The surface this antibody Fv covers on its target, a MafI family immunity protein from Propionibacteriales, is mostly helical, with adjoining loops that contribute several prolines. Acidic and basic side chains lie there among small and hydrophobic ones. Every structure and binding outcome described here is computed, and none has been measured.

Target sequence: MDLTSYEEIAGQLHGLLIRLDDRLPGKDITLIAEFIDANELGLALEQMADVLSEDEQPLAPDERADMLALVERMQMGNRVAGALRYCPPK

Starting design: VH: EVKLEESGGGLVQPGGSMKLSCAASGFTFSDYWMNWVRQSPEKGLEWVAEILTEKLRGAIYYAESVKERFTILRDDSKSSVYLQMNSLRAEDTGIYYCSRDLSSKGQYYTDYLDVWGAGTTVTVSS VL: DIQMTQSPTSLSASVGETVTITCRTSENVELDITWYQQKQGKSPQVLVYNNYNLEDGVPSRFSGSGSGTQYSLKINSLQPEDFGTYYCQHVYDLRITFGGGTKLEIK

Residues are numbered sequentially along each chain, not by an antibody convention. Each round mutates the best design so far, called the baseline, and is compared with it.

The first round puts serine in place of heavy-chain Ala59, which rests on target Pro89, and isoleucine in place of light-chain Val29, which lies against target Glu72. Predicted binding is greatly reduced, and the antibody can no longer be placed reliably. Added polarity beside the proline or added bulk beside the glutamate could be responsible, but the two cannot be separated.

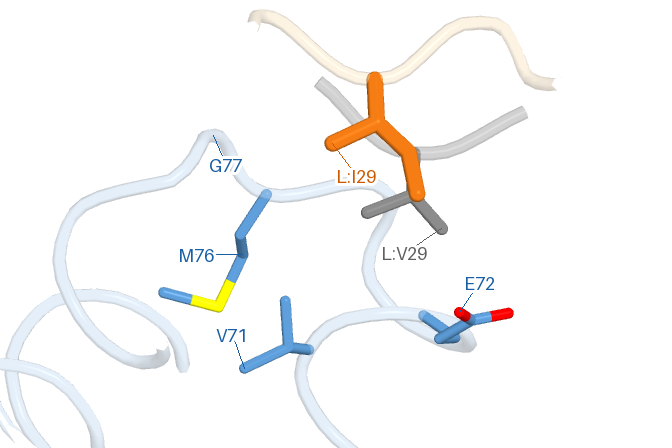
Isoleucine (orange) in place of light-chain Val29 (gray), with target Val71, Glu72, Met76 and Gly77 in blue. The close-ups each come from a single predicted structure, whose polar contacts are dashed; only those that persist from model to model count as bonds in the text.

Next come leucine in place of heavy-chain Arg57, which lies against target Pro58 and Pro88, and tryptophan in place of light-chain Asp93, which touches target Leu68. The pair scores far below the baseline and yields no dependable binding geometry. Leucine may lack the reach of arginine, or the indole ring may be too large for its site.

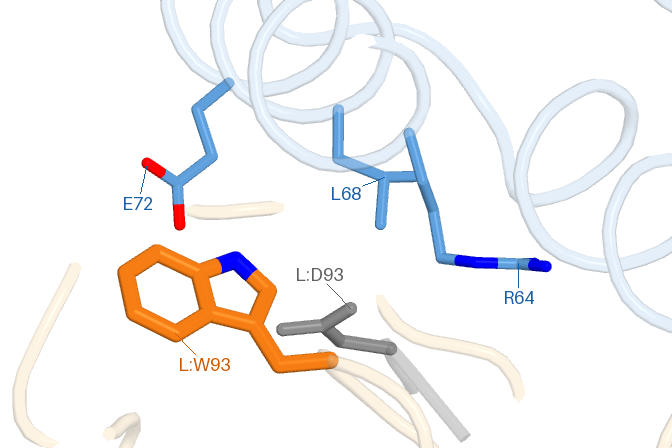
Tryptophan in place of light-chain Asp93, overlaid on the baseline pose beside target Arg64, Leu68 and Glu72.

The third round tries asparagine in place of heavy-chain Leu56, which nestles against target Glu56 and Tyr86. This is predicted to be very harmful, and the pose becomes uncertain. Because the two side chains are similar in size, the likely loss is hydrophobic surface against the tyrosine.

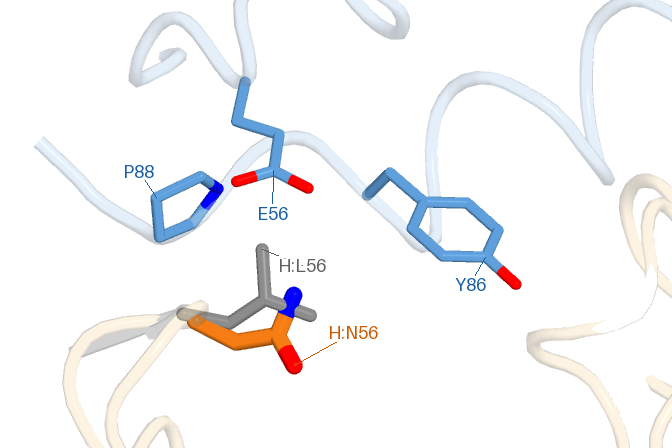
Asparagine in place of heavy-chain Leu56, overlaid on the baseline pose beside target Glu56, Tyr86 and Pro88.

Heavy-chain Tyr109 hydrogen-bonds to target Ser53 and spreads over target Arg79, Gly82, Ala83 and Tyr86. Glycine takes its place, alongside histidine in place of light-chain Tyr92, which covers target Ala81. Together they are predicted to destabilize the complex severely, and no trustworthy pose emerges. Stripping away so broad an aromatic contact is a plausible cause, though the histidine may contribute.

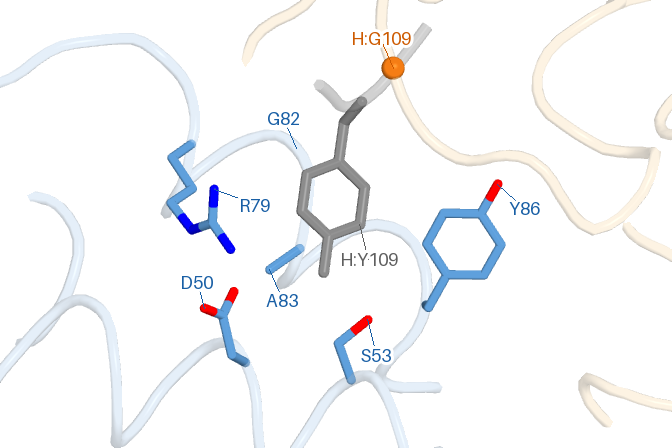
Glycine in place of heavy-chain Tyr109, overlaid on the baseline pose beside target Ser53, Arg79, Gly82, Ala83 and Tyr86.

Round five introduces glutamate in place of heavy-chain Gln107, whose backbone hydrogen-bonds to target Arg79. Predicted binding is improved, and the variant becomes the baseline. Glutamate keeps the same backbone bond, so the contacts do not explain the gain, although a negative charge near the arginine may add longer-range attraction.

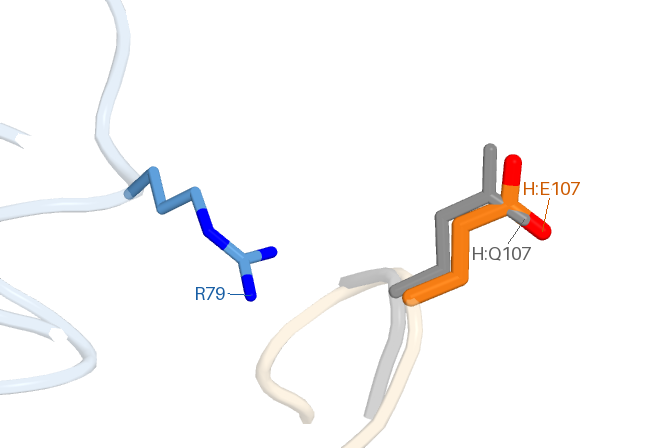
Glutamate in place of heavy-chain Gln107, with target Arg79.

Arginine is then put in place of heavy-chain Asp101, which forms a salt bridge with target Arg85. The mutation is predicted to impair binding greatly. No reliable pose results, probably because a longer, positive side chain turns attraction to Arg85 into repulsion.

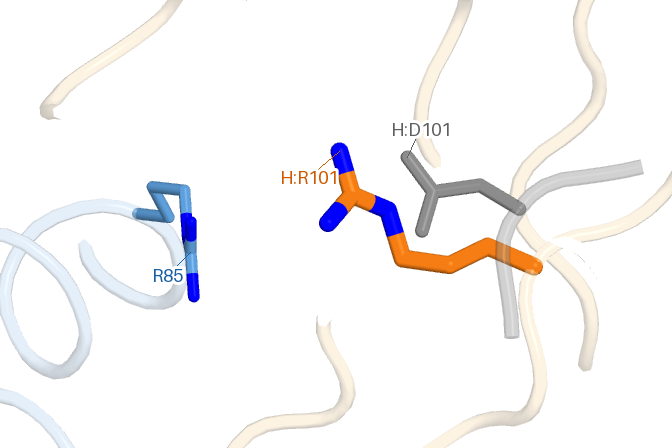
Arginine in place of heavy-chain Asp101, with target Arg85.

With glycine in place of light-chain Asp93, which leans on target Leu68, the design scores below the baseline. Glycine only grazes target Leu68 and Arg85. Light-chain Glu30 gains backbone hydrogen bonds with target Met76 and Asn78, while heavy-chain Glu107 loses its bond to target Arg79. Reduced packing and a more flexible loop may outweigh the added bonds.

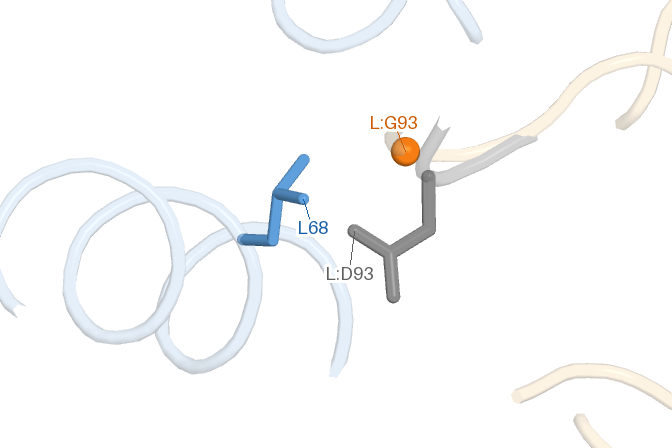
Glycine in place of light-chain Asp93, with target Leu68.

The eighth round sets arginine in place of heavy-chain Glu50, another salt-bridge partner of target Arg85. Predicted binding is sharply reduced, leaving the arrangement of the complex unresolved. As at heavy-chain position 101, the likely difficulty is a bulky positive group facing the target's own.

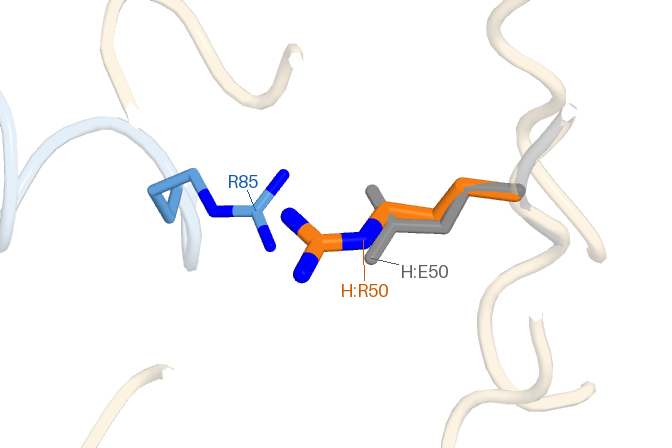
Arginine in place of heavy-chain Glu50, overlaid on the baseline pose beside target Arg85.

Two heavy-chain mutations follow: tyrosine in place of Ser104, whose backbone hydrogen-bonds to target Tyr86, and asparagine in place of Tyr109, which bonds to target Ser53 and covers the patch around target Gly82. The combination is predicted to be very harmful and gives no credible pose. Neither mutation is isolated, but both variants lacking Tyr109 fare badly, which suggests that its ring matters.

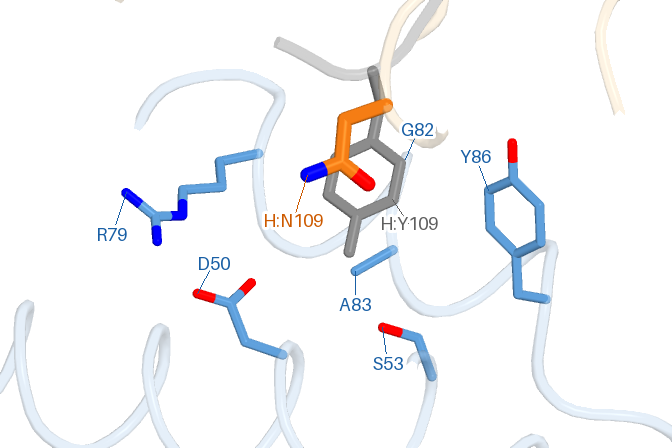
Asparagine in place of heavy-chain Tyr109, with target Ser53, Arg79, Gly82, Ala83 and Tyr86.

Round ten combines lysine in place of heavy-chain Leu52 with threonine in place of light-chain Asn28. In the baseline, these residues only brush target Arg85 and Gln75, respectively. The pair is predicted to impair binding. Threonine remains marginal, whereas lysine brings a positive charge close to Arg85. Some contacts form elsewhere, but heavy-chain Leu56, Lys105 and Glu107 lose theirs with target Glu56, Ser53 and Arg79, respectively. Repulsion may drive this rearrangement, though a role for threonine cannot be excluded.

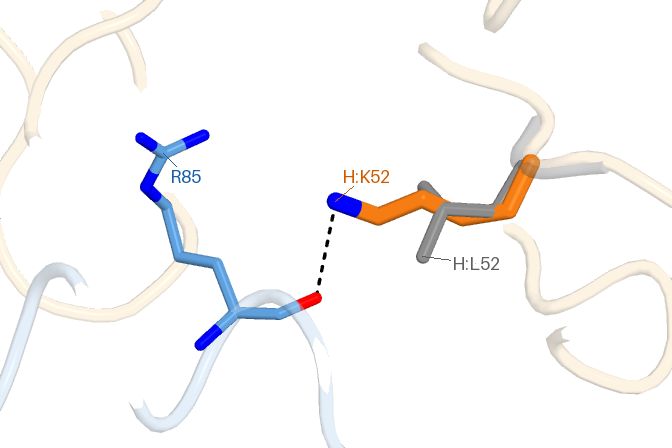
Lysine in place of heavy-chain Leu52, with target Arg85.

The next mutation is asparagine in place of heavy-chain Arg57, the residue spanning target Pro58 and Pro88. It scores far below the baseline. Asparagine reaches only Pro88, and hydrogen bonds from heavy-chain Glu107 to target Arg79 and from light-chain Tyr92 to target Glu72 disappear. A long side chain seems necessary to bridge the prolines, consistent with the earlier leucine variant.

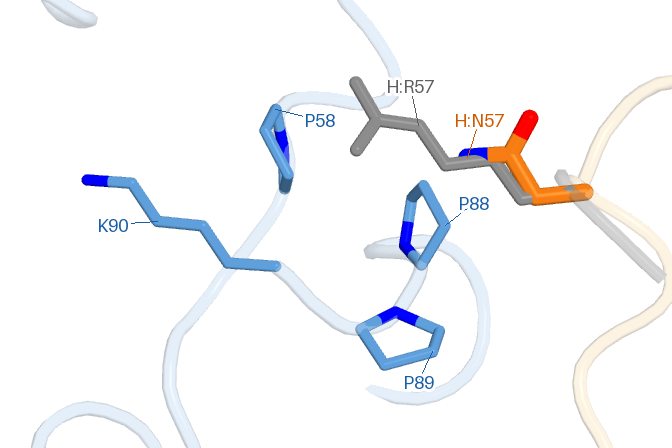
Asparagine in place of heavy-chain Arg57, with target Pro58, Pro88, Pro89 and Lys90.

Round twelve pairs histidine in place of heavy-chain Ser104, bonded through its backbone to target Tyr86, with isoleucine in place of light-chain Val91, which sits against target Arg85. They are predicted to stabilize the complex, and both are carried forward. Each keeps its predecessor's contact. Heavy-chain Tyr109 now also presses against target Ser53, the backbone of light-chain Leu31 bonds to target Asn78, and light-chain Asp93 forms a salt bridge with target Arg64. Light-chain Asp32 and Tyr92 lose their respective hydrogen bonds to target Asn78 and Glu72. The larger side chains may adjust the overall fit, but neither can be credited alone.

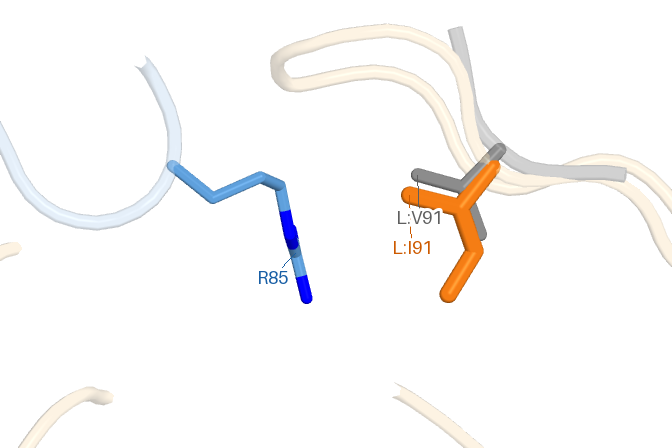
Isoleucine in place of light-chain Val91, with target Arg85.

Phenylalanine is next tried in place of heavy-chain Asp111, which also forms a salt bridge with target Arg85. Predicted binding is essentially unchanged, and the baseline keeps its aspartate. The ring settles against target Gly82, Arg85 and Tyr86, while heavy-chain Tyr109 loses its hydrogen bond to target Ser53. New packing apparently offsets the lost polar interactions.

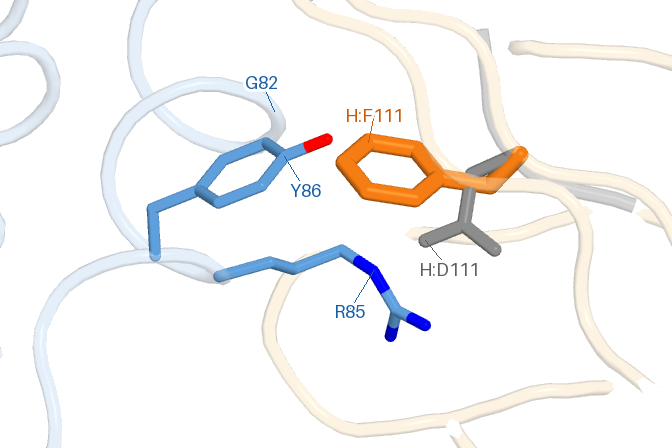
Phenylalanine in place of heavy-chain Asp111, with target Gly82, Arg85 and Tyr86.

Round fourteen puts asparagine in place of light-chain Leu94, which rests against target Arg64. This is predicted to be helpful and enters the baseline. Asparagine hydrogen-bonds to target Arg85, and light-chain Asp32 and Tyr92 recover their bonds to target Asn78 and Glu72, although the salt bridge from light-chain Asp93 to Arg64 is lost. An amide oxygen is a good acceptor for arginine's guanidinium group, which probably contributes to the gain.

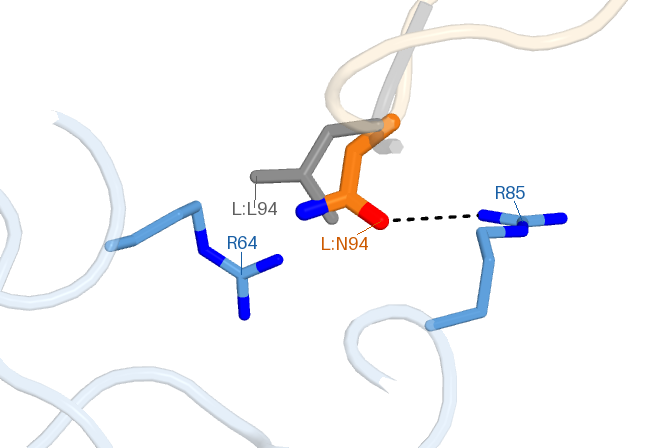
Asparagine in place of light-chain Leu94, with target Arg64 and Arg85.

Threonine in place of heavy-chain Asp101, the partner of target Arg85, then accompanies glycine in place of light-chain Tyr92, which bonds to target Glu72 and covers target Ala81. Predicted binding is greatly reduced, with no convincing placement of the antibody. A charge and an aromatic ring vanish together, and either loss could account for the result.

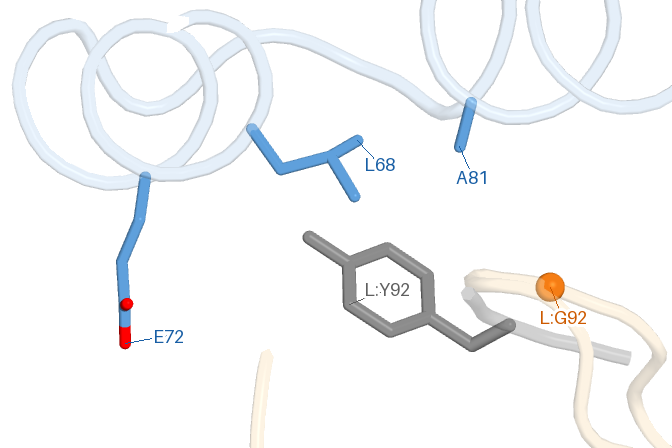
Glycine in place of light-chain Tyr92, with target Leu68, Glu72 and Ala81.

Round sixteen has only glutamine in place of heavy-chain Asp101, again at the salt bridge with target Arg85. The mutation is predicted to destabilize the complex. Glutamine scarcely contacts the arginine. Taken with the arginine and threonine variants, this suggests that the position needs a negative charge and that polarity alone is insufficient.

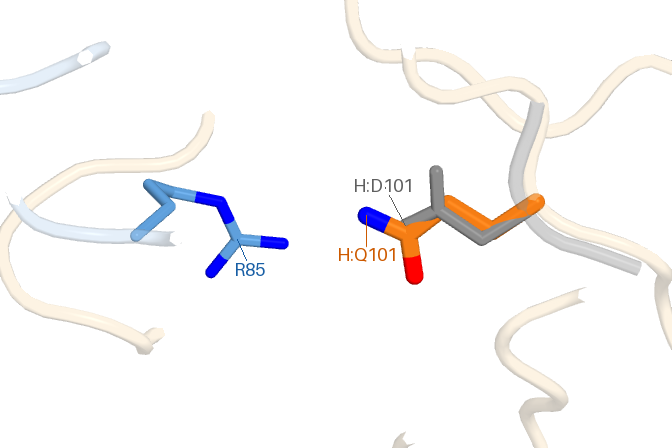
Glutamine in place of heavy-chain Asp101, with target Arg85.

Another heavy-chain pair is aspartate in place of Glu50, salt-bridged to target Arg85, and alanine in place of Ser103, in glancing contact with target Tyr86. This variant scores below the baseline. The salt bridge persists and alanine stays peripheral, so the contacts offer no clear explanation. The shorter acid may meet the arginine less favorably, or serine may help shape its loop.

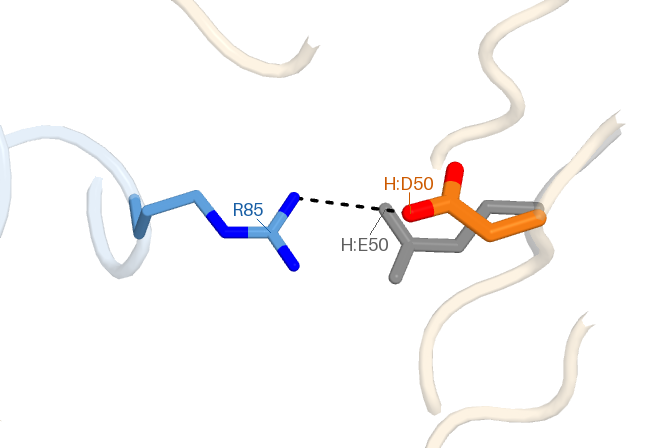
Aspartate in place of heavy-chain Glu50, with target Arg85.

The best design overall is that of round fourteen, carrying heavy-chain His104 and Glu107 and light-chain Ile91 and Asn94. It scores far above the starting design, and its interface is predicted with confidence.

Final design: VH: EVKLEESGGGLVQPGGSMKLSCAASGFTFSDYWMNWVRQSPEKGLEWVAEILTEKLRGAIYYAESVKERFTILRDDSKSSVYLQMNSLRAEDTGIYYCSRDLSHKGEYYTDYLDVWGAGTTVTVSS VL: DIQMTQSPTSLSASVGETVTITCRTSENVELDITWYQQKQGKSPQVLVYNNYNLEDGVPSRFSGSGSGTQYSLKINSLQPEDFGTYYCQHIYDNRITFGGGTKLEIK

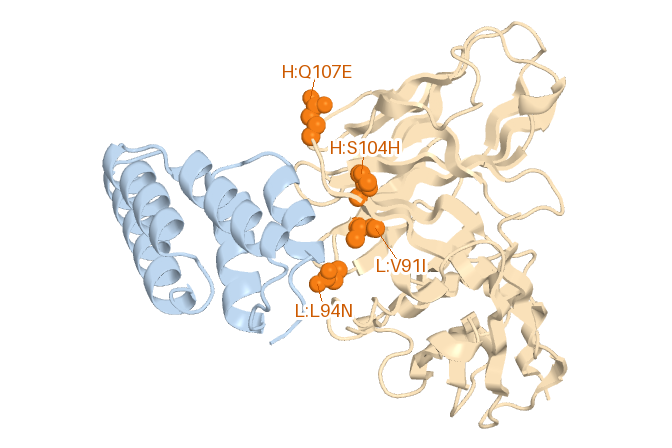
The whole final complex, with the target in pale blue, the binder in pale orange and the side chains that differ from the start as orange spheres.

The predictions favor a binder organized around target Arg85 and Tyr86. Arg85 is best met by glutamate at heavy-chain position 50, aspartate at heavy-chain 101 and a hydrogen-bonding amide at light-chain 94, with packing from heavy-chain Trp33 and a branched hydrophobic residue at light-chain 91. Heavy-chain position 111 accepts either aspartate or phenylalanine. Against Tyr86, the predictions favor hydrophobic leucine at heavy-chain 56 and, on evidence from paired mutations only, tyrosine at heavy-chain 109.

Farther out, they favor a long arginine at heavy-chain 57 across the target's prolines, an acid at heavy-chain 107 near target Arg79, and aspartate at light-chain 93 against target Leu68. Tyrosine at light-chain 92 and histidine at heavy-chain 104 also appear suitable, though neither is tested alone. The changes to avoid, by these predictions, are placing positive charge beside Arg85, neutralizing heavy-chain Asp101, and trading the side chains that cover the target's tyrosine and prolines for ones with less reach or less nonpolar surface.